The target is DNA repair protein RadC from Eubacteriales, possibly a single domain of it.

Target sequence: MNENFSSLPQEDRPYERCIRHGVQSLSNRDLLAVILRTGAKGRNVLELAGDLLKLVPEREGFTGIRRLSLDELSKVKGIGKVKAVQLKCLLEIARRMAREEAGEGTHFTSPSAVANYYMEDLRHEEQEVLLLLMLNQRGRLIKERYMFKGTVNASVISPREIFVEALASRAVQIILLHNHPSGDASPSPEDLNVTRRIKEAGQLLGIALTDHIIIGEHAYVSLREEHYL

Starting binder sequence: GGSDDEDELDEEYYEELKEEIEDQLEFYKAALARLRRLEADDSISDEIREIVRELIEAVREEMDELDEEMEAVERERRRARRR

Folding the sequences together gives this model.
């Protein structure tokens, strides 16, 4: 019965509060509750919103919700497929806005800066993902491209595909990132061999491979820091 | 002014699309020339030469796709002019 805002005085309802005092007056819970509109049996929408913000304990807030798959979100009582899709889309829009503000011109000062920037995107991926970063002469990000999703190994990482993309963006530096779903960031012999091949081809093409970073669950390995580059 | 300004902006839009495609084609043409010089270079290893050959083929494929895109832009431009 009490699946919406009806249990609050009208002036305290998030919608009415937004109108009177502006959107800046809303808590994260209020914002999420307005988006969700209705709760679930036994849990009003404010309670549902609060529970969602705490659902990933090591990362409370919207970024925690973002880590949940569509399937995981759909299993939350009060969140069906429609609401789960809406939440994923909302959080993807926010991610794109942040990328646009940081976008072209982002300057990475160290391997740790690169790893930390992408850690949350990559650490929980169940399949191997390869990400190509394309940089200008001053090391500023021109473009990023997810090259593969699925099993990533030496035979799948193709100099052809990497350098076609890098040439198209007119990059002069590239960085490779990939995750190990096992959580172990240690490079395989295959990782080292493909890194050597990409470095050698890049030197000839004037497109330097400046790092290859492997993302695990709690750590990363930079092949540059480990002196493989 | 009125519809003349909008027609001029439509033409400017299509010219910008064509210029972007032409710029990409010119870049790939220069890249292809460099790759062919590398392919012929006796000093590179057989492994690197094979990578260069793969890149030559990939660049040629990209240029073919851009040529097709140019034709599509021209077709779309002609349709817009008939209105």
């Amino acid at each position: 019965m009490n699946e919406n805002f009806s249990s609050l005085p009208q002036e305290d309802r998030p919608y009415e509060r937004c109108i009177r005092h502006g959107v800046q007056s809303l808590s994260n819970r209020d914002l999420l509750a307005v988006i969700l509109r209705t709760g679930a049996k036994g849990r009003n929408v404010l309670e549902l919103a609060g529970d969602l913000l705490k659902l990933v304990p090591e990362r409370e807030g919207f970024t925690g919700i973002r880590r949940l798959s569509l399937d995981e979100l759909s299993k939350v009582k009060g969140i069906g497929k429609v609401k789960a899709v809406q939440l994923k889309c909302l959080l993807e829009i926010a991610r794109r806005m942040a990328r646009e503000e940081a976008g072209e011109g982002t300057h990475f000062t160290s391997p740790s800066a690169v790893a930390n920037y992408y850690m949350e995107d990559l650490r929980h991926e169940e399949q191997e993902v390869l990400l190509l970063l394309m940089l200008n002469q001053r090391g500023r990000l021109i473009k990023e491209r997810y090259m593969f999703k699925g099993t990533v190994n030496a035979s799948v990482i193709s100099p052809r595909e990497i350098f076609v993309e890098a040439l198209a963006s007119r990059a002069v530096q590239i960085i490779l990132l990939h995750n190990h779903p096992s959580g172990d960031a240690s490079p395989s012999p295959e990782d080292l061999n493909v890194t050597r091949r990409i470095k050698e081809a890049g030197q000839l093409l004037g497109i330097a491979l400046t790092d290859h970073i492997i993302i695990g669950e709690h750590a990363y390995v930079s092949l540059r820091e480990e002196h493989y580059l | 002014g009125g519809s003349d300004d909008e027609d001029e902006l439509d033409e400017e839009y299509y010219e910008e699309l064509k210029e972007e495609i032409e710029d990409q084609l010119e870049f790939y043409k220069a890249a292809l020339a460099r790759l062919r010089r590398l392919e012929a270079d006796d000093s590179i290893s057989d492994e690197i030469r094979e990578i260069v050959r793969e890149l030559i083929e990939a660049v040629r494929e990209e240029m073919d796709e851009l040529d097709e895109e140019m034709e599509a832009v021209e077709r779309e431009r002609r349709r817009a002019r008939r209105r």

All structures and binding outcomes here were computed, and none was measured.

## Step 1: position 55

With L to E at position 55, the complex was predicted to be less stable. In the parent sequence, L55 on the binder's second helix packed against the target's R160, F163 and L205. The variant could not be placed reliably, so its contacts were unknown. A carboxylate was probably a poor match for the nonpolar F163 and L205, even with an arginine nearby. The mutation was dropped.

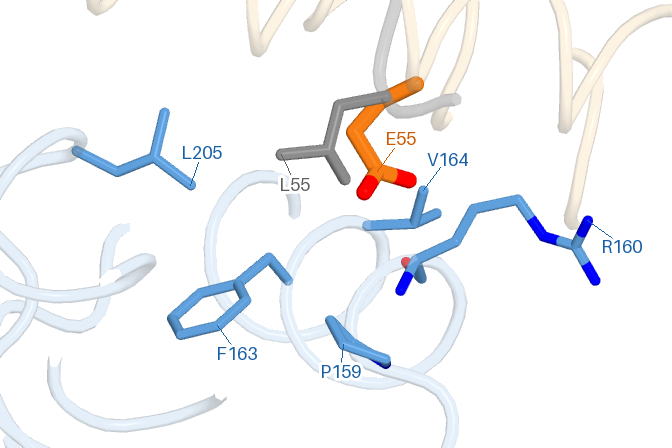
L to E at position 55 near the target's R160, F163 and L205, with the old side chain gray, the new one orange and target residues blue. Each close-up shows one of several predicted models, with close polar atoms joined by dashes; only those that persist from model to model count as bonds in the text.

## Step 2: position 54

E to M at position 54 made no appreciable difference to predicted binding. E54, also on the second helix, had rested against the target's R160 without forming a salt bridge. Methionine could plausibly lie along the arginine's aliphatic stem too, but the variant's pose was too uncertain to confirm this. The parent sequence was retained.

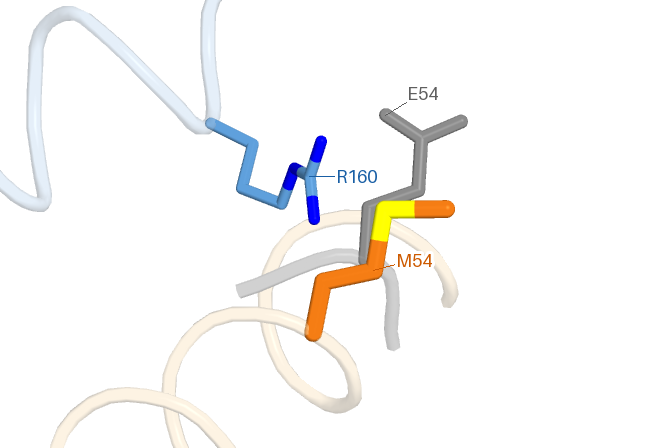
E to M at position 54, shown with the target's R160.

## Step 3: position 47

E to R at position 47 left the binder's predicted hold on the target looser. E47, early in the second helix, had formed salt bridges with the target's R196 and R197 and packed on R197, although it also lay near the like-charged E200. No dependable pose emerged for the variant. Reversing the charge presumably turned attraction to the arginines into repulsion, outweighing any benefit near E200. The mutation was discarded.

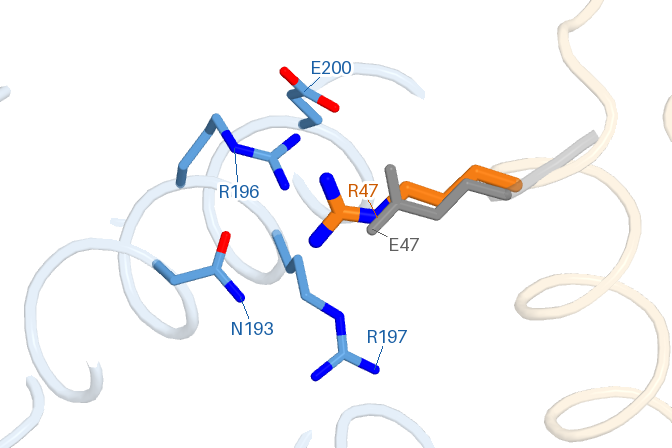
E to R at position 47, with the variant laid onto the earlier pose beside the target's R196, R197 and E200.

## Step 4: position 51

When I to Y at position 51 was modelled, recognition of the target deteriorated. The binder's I51 had packed from the second helix against the target's P159 and A201, both small and nonpolar. The variant's placement was uncertain, but a long, rigid ring tipped with a hydroxyl may have been hard to fit where a compact isoleucine had sat. I51 stayed.

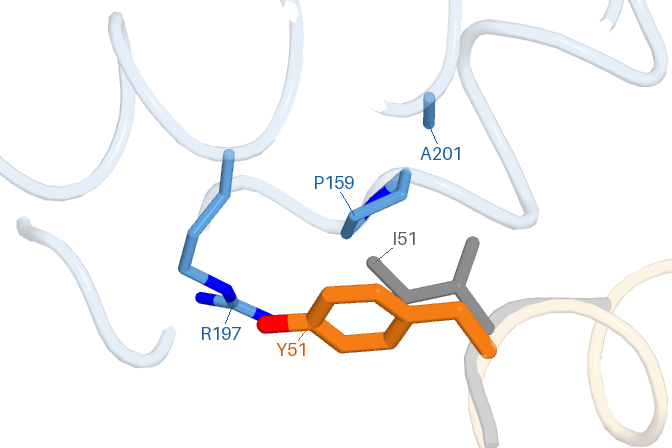
I to Y at position 51, with the variant superimposed on the earlier pose near the target's P159, R197 and A201.

## Step 5: position 59

The computed verdict on V to F at position 59 was essentially unchanged binding. V59, on the binder's second helix, had only grazed the target's L167, whereas F59 packed against both V164 and L167. The ring suited these nonpolar partners chemically, and the contacts did not explain why it brought no gain. It was not carried forward.

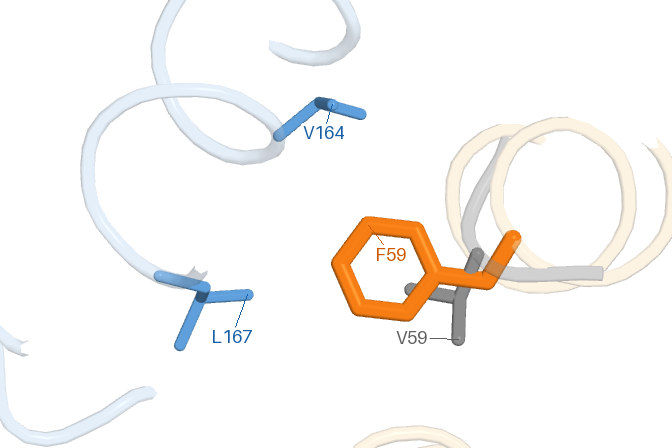
V to F at position 59, alongside the target's V164 and L167.

## Step 6: position 55

Given L to R at position 55, the complex was expected to lose stability. The mutation replaced the binder leucine that packed on the target's R160, F163 and L205, and no trustworthy pose was obtained. Arginine might have been repelled by R160, but glutamate had also fared worse here. The simpler inference was that this site needed a hydrophobic side chain and disfavored either charge. L55 was kept.

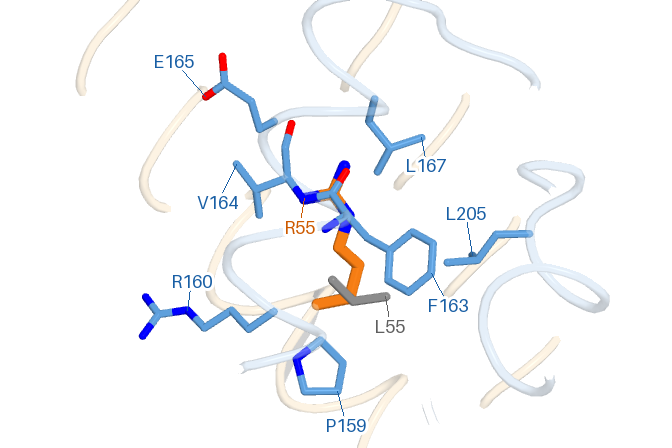
L to R at position 55, with the variant laid onto the earlier pose among target residues including R160, F163 and L205.

## Step 7: position 61

After E to D at position 61, the binder was predicted to bind about as well as before. E61, farther along the second helix, had formed a salt bridge with the target's R160. Aspartate kept the charge on a shorter side chain, but the prediction left its position unresolved. Either it could still serve R160 or the bridge mattered little. The parent sequence stood.

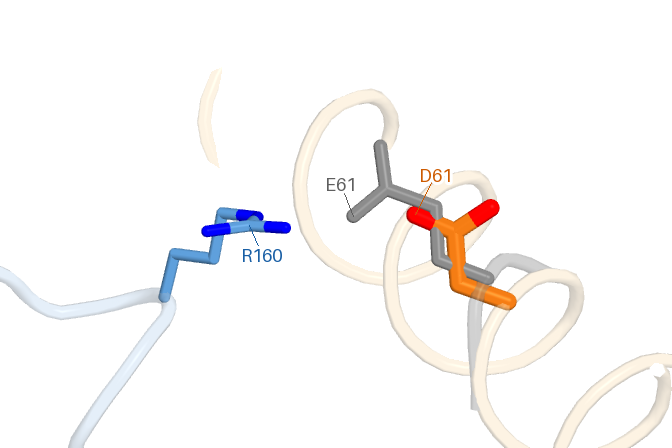
E to D at position 61, next to the target's R160.

## Step 8: position 38

L to E at position 38 left the modelled hold on the target much as it was. L38, on the binder's first helix, had lightly brushed the target's L204 and L205, and E38 packed on L204. Elsewhere, the binder's E47 lost its salt bridge to R196, and L55 stopped packing on R160. Position 38 probably lay at the rim of the interface, where a charge could stay in water. The mutation was not adopted.

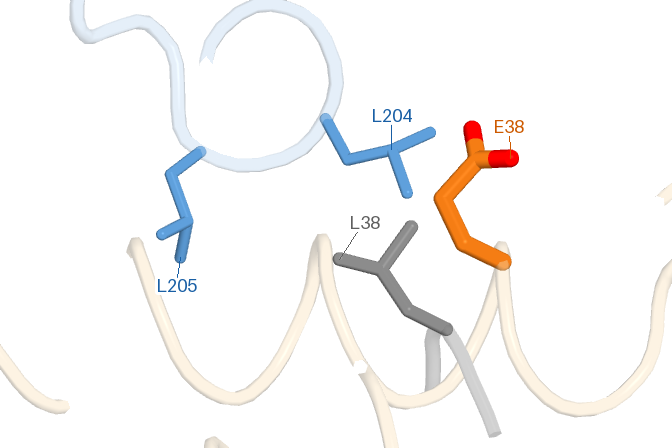
L to E at position 38, beside the target's L204 and L205.

## Step 9: position 47

With E to A at position 47, predicted recognition of the target declined. The binder's E47 had paired with the target's R196 and R197, and the alanine variant had no clearly defined pose. Alanine introduced neither bulk nor a repelling charge, so this result, together with the arginine variant, suggested that the glutamate itself was contributing. E47 was retained.

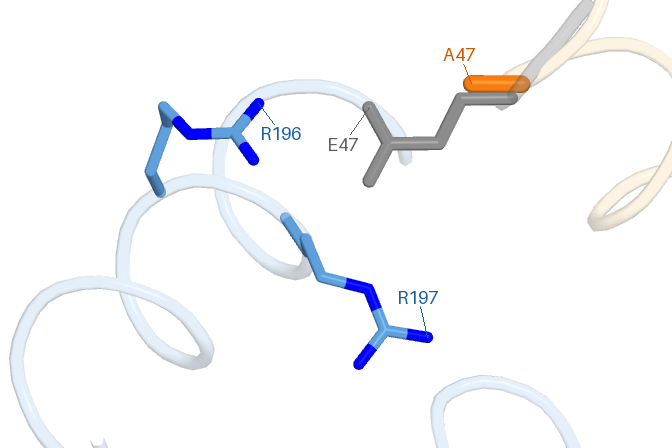
E to A at position 47, with the variant overlaid on the earlier pose by the target's R196 and R197.

## Step 10: position 58

The verdict on A to V at position 58 was greatly improved predicted binding. A58, on the binder's second helix, had scarcely reached the target's R160 and V164. V58 packed on V164, and the binder shifted its pose. On the first helix, Q24 now packed on the target's R170, while Y28 packed on L167 and hydrogen-bonded to its backbone.

The shift cost the binder the salt bridges from E47 to R196 and from E61 to R160, as well as the packing of L55 on R160. The slightly larger nonpolar side chain seemed to favor a seating that engaged the first helix better, so the benefit probably extended well beyond its own contact. This variant became the parent sequence.

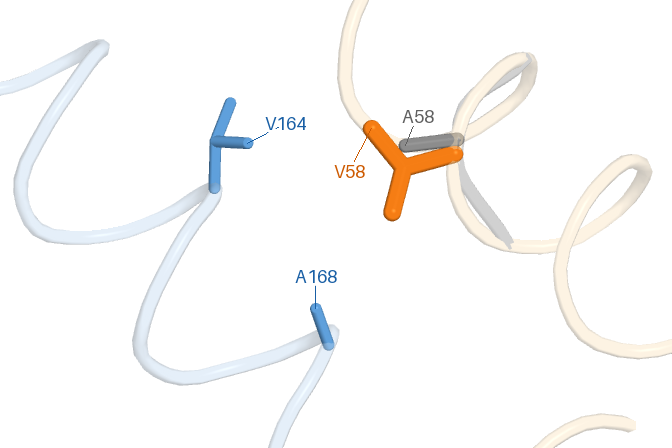
A to V at position 58 near the target's V164 and A168, with the old binder laid onto the new pose.

## Step 11: position 35

Once the binder acquired L to Y at position 35, the complex was predicted to be more stable. L35, on the first helix, had made only glancing contact with the target's L167 and L205. Y35 packed on both and hydrogen-bonded to the backbone of L205. The binder's V58 also gained packing on L167 and A168, while Y28 lost a hydrogen bond to R170 and L38 lost packing on L205.

Tyrosine likely suited this spot because its ring could span the leucines while its hydroxyl found a polar partner. The mutation joined V58 in the parent sequence.

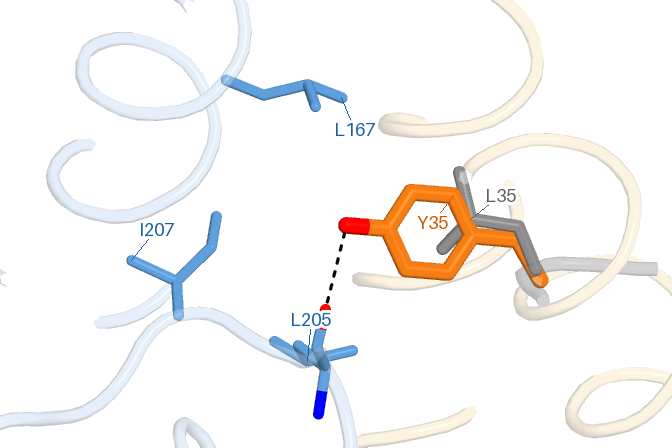
L to Y at position 35, with the target's L167, L205 and I207.

## Step 12: position 10

D to L at position 10 made the binder neither better nor worse in predicted binding. Neither residue at this site, early in the first helix, had any lasting contact with the target. The added hydrophobic surface apparently had nothing on the target to pack against, and the mutation was left out.

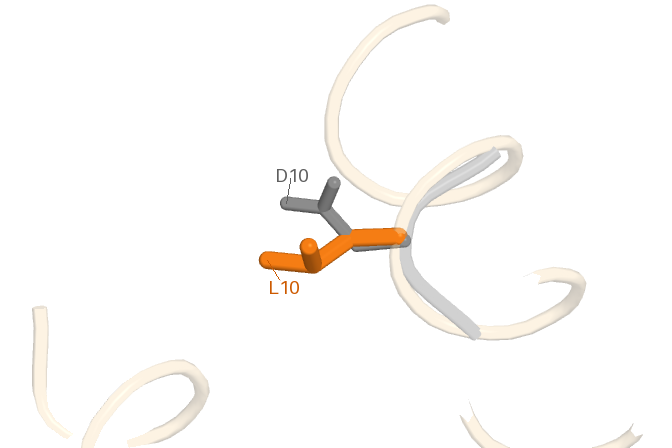
D to L at position 10, with the old binder laid onto the new pose and no target residue close enough to draw.

## Step 13: position 28

Y to T at position 28 left the binder's predicted hold far looser. From the first helix, Y28 had packed on the target's L167 and R170 and hydrogen-bonded to the backbone of L167 and A168. T28 made no persistent contact. The binder also lost the packing of F27 on L167, L55 on F163 and V58 on V164, although its E62 gained a salt bridge with R170.

Threonine kept a hydroxyl but evidently lacked the reach to use it. The losses on both helices suggested that Y28 helped seat the whole binder, and it was retained.

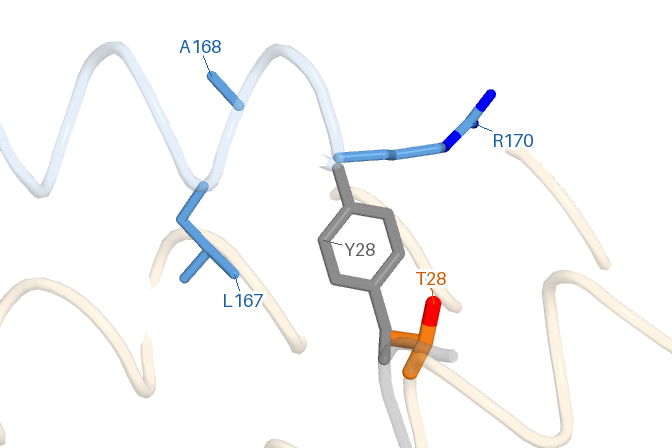
Y to T at position 28, facing the target's L167, A168 and R170.

## Step 14: position 35

When Y to T at position 35 was made, computed recognition of the target worsened. The binder's Y35 had packed on the target's L167 and L205 and bonded to the L205 backbone, while T35 held no stable contact. The binder's L38 regained packing on L205, but V58 lost it on L167. With both leucine and threonine falling short of tyrosine, the site appeared to reward length, a ring and a distal hydroxyl, though their separate contributions were untested. Y35 stayed.

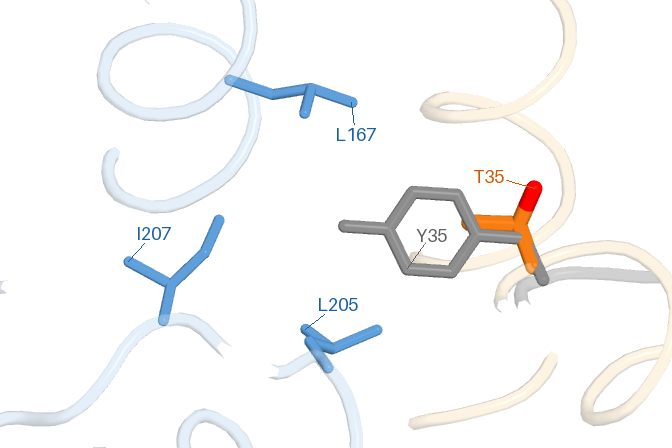
Y to T at position 35, near the target's L167, L205 and I207.

## Step 15: position 27

The predicted verdict on F to E at position 27 was reduced binding. F27, on the binder's first helix, had packed against the target's L167 and R170. E27 made no sustained contact, not even a salt bridge to R170, and the binder's Q24 lost its hydrogen bond to that arginine. The ring had probably offered a broad surface to the leucine and arginine that a complementary charge could not replace. The mutation was set aside.

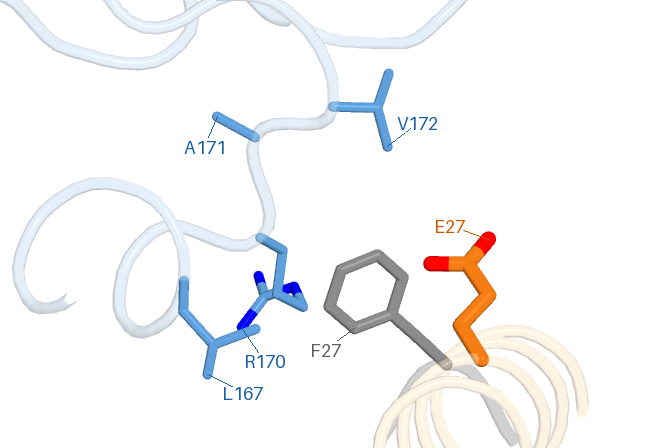
F to E at position 27, with the target's L167, R170, A171 and V172.

## The final design

The best design came from step 11 and carried A to V at position 58 and L to Y at position 35. Its interface was modelled with confidence, and its predicted binding was far better than that of the starting binder.

Final binder sequence: GGSDDEDELDEEYYEELKEEIEDQLEFYKAALARYRRLEADDSISDEIREIVRELIEVVREEMDELDEEMEAVERERRRARRR

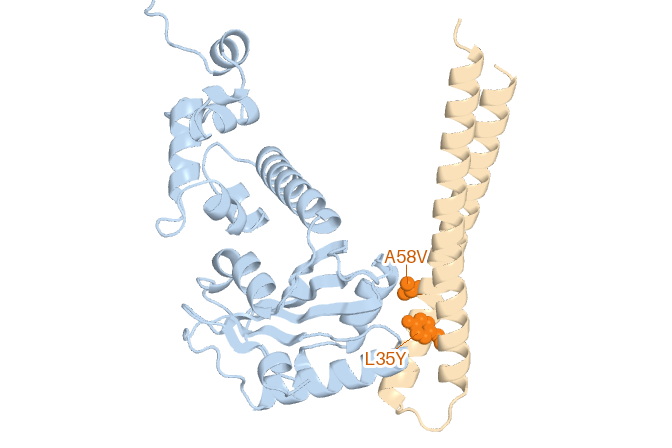
The whole final complex, with the target pale blue, the binder pale orange and side chains that differ from the start as orange spheres.

## What the predictions favored

The predictions favored nonpolar coverage of the target's F163, V164, L167 and L205. On the binder's second helix, that meant a hydrophobic residue at 55, as leucine provided, and valine rather than alanine at 58. A compact I51 suited the area around the target's P159. On the first helix, they favored aromatics: F27 against L167 and R170, and Y28 and Y35, each combining ring packing with hydrogen bonding to the target's backbone.

At the edge, they favored an acidic residue at binder position 47, which still paired with the target's R197 in the final design. Binder positions 38, 54, 59 and 61 each tolerated the substitution tried, but only before the pose shifted, and E54 ended up salt-bridged to R160.

The changes to avoid, on these predictions, were a charge at binder position 55, glutamate at 27, tyrosine's bulk at 51, loss of the acid at 47, and shortening of either tyrosine at 28 or 35.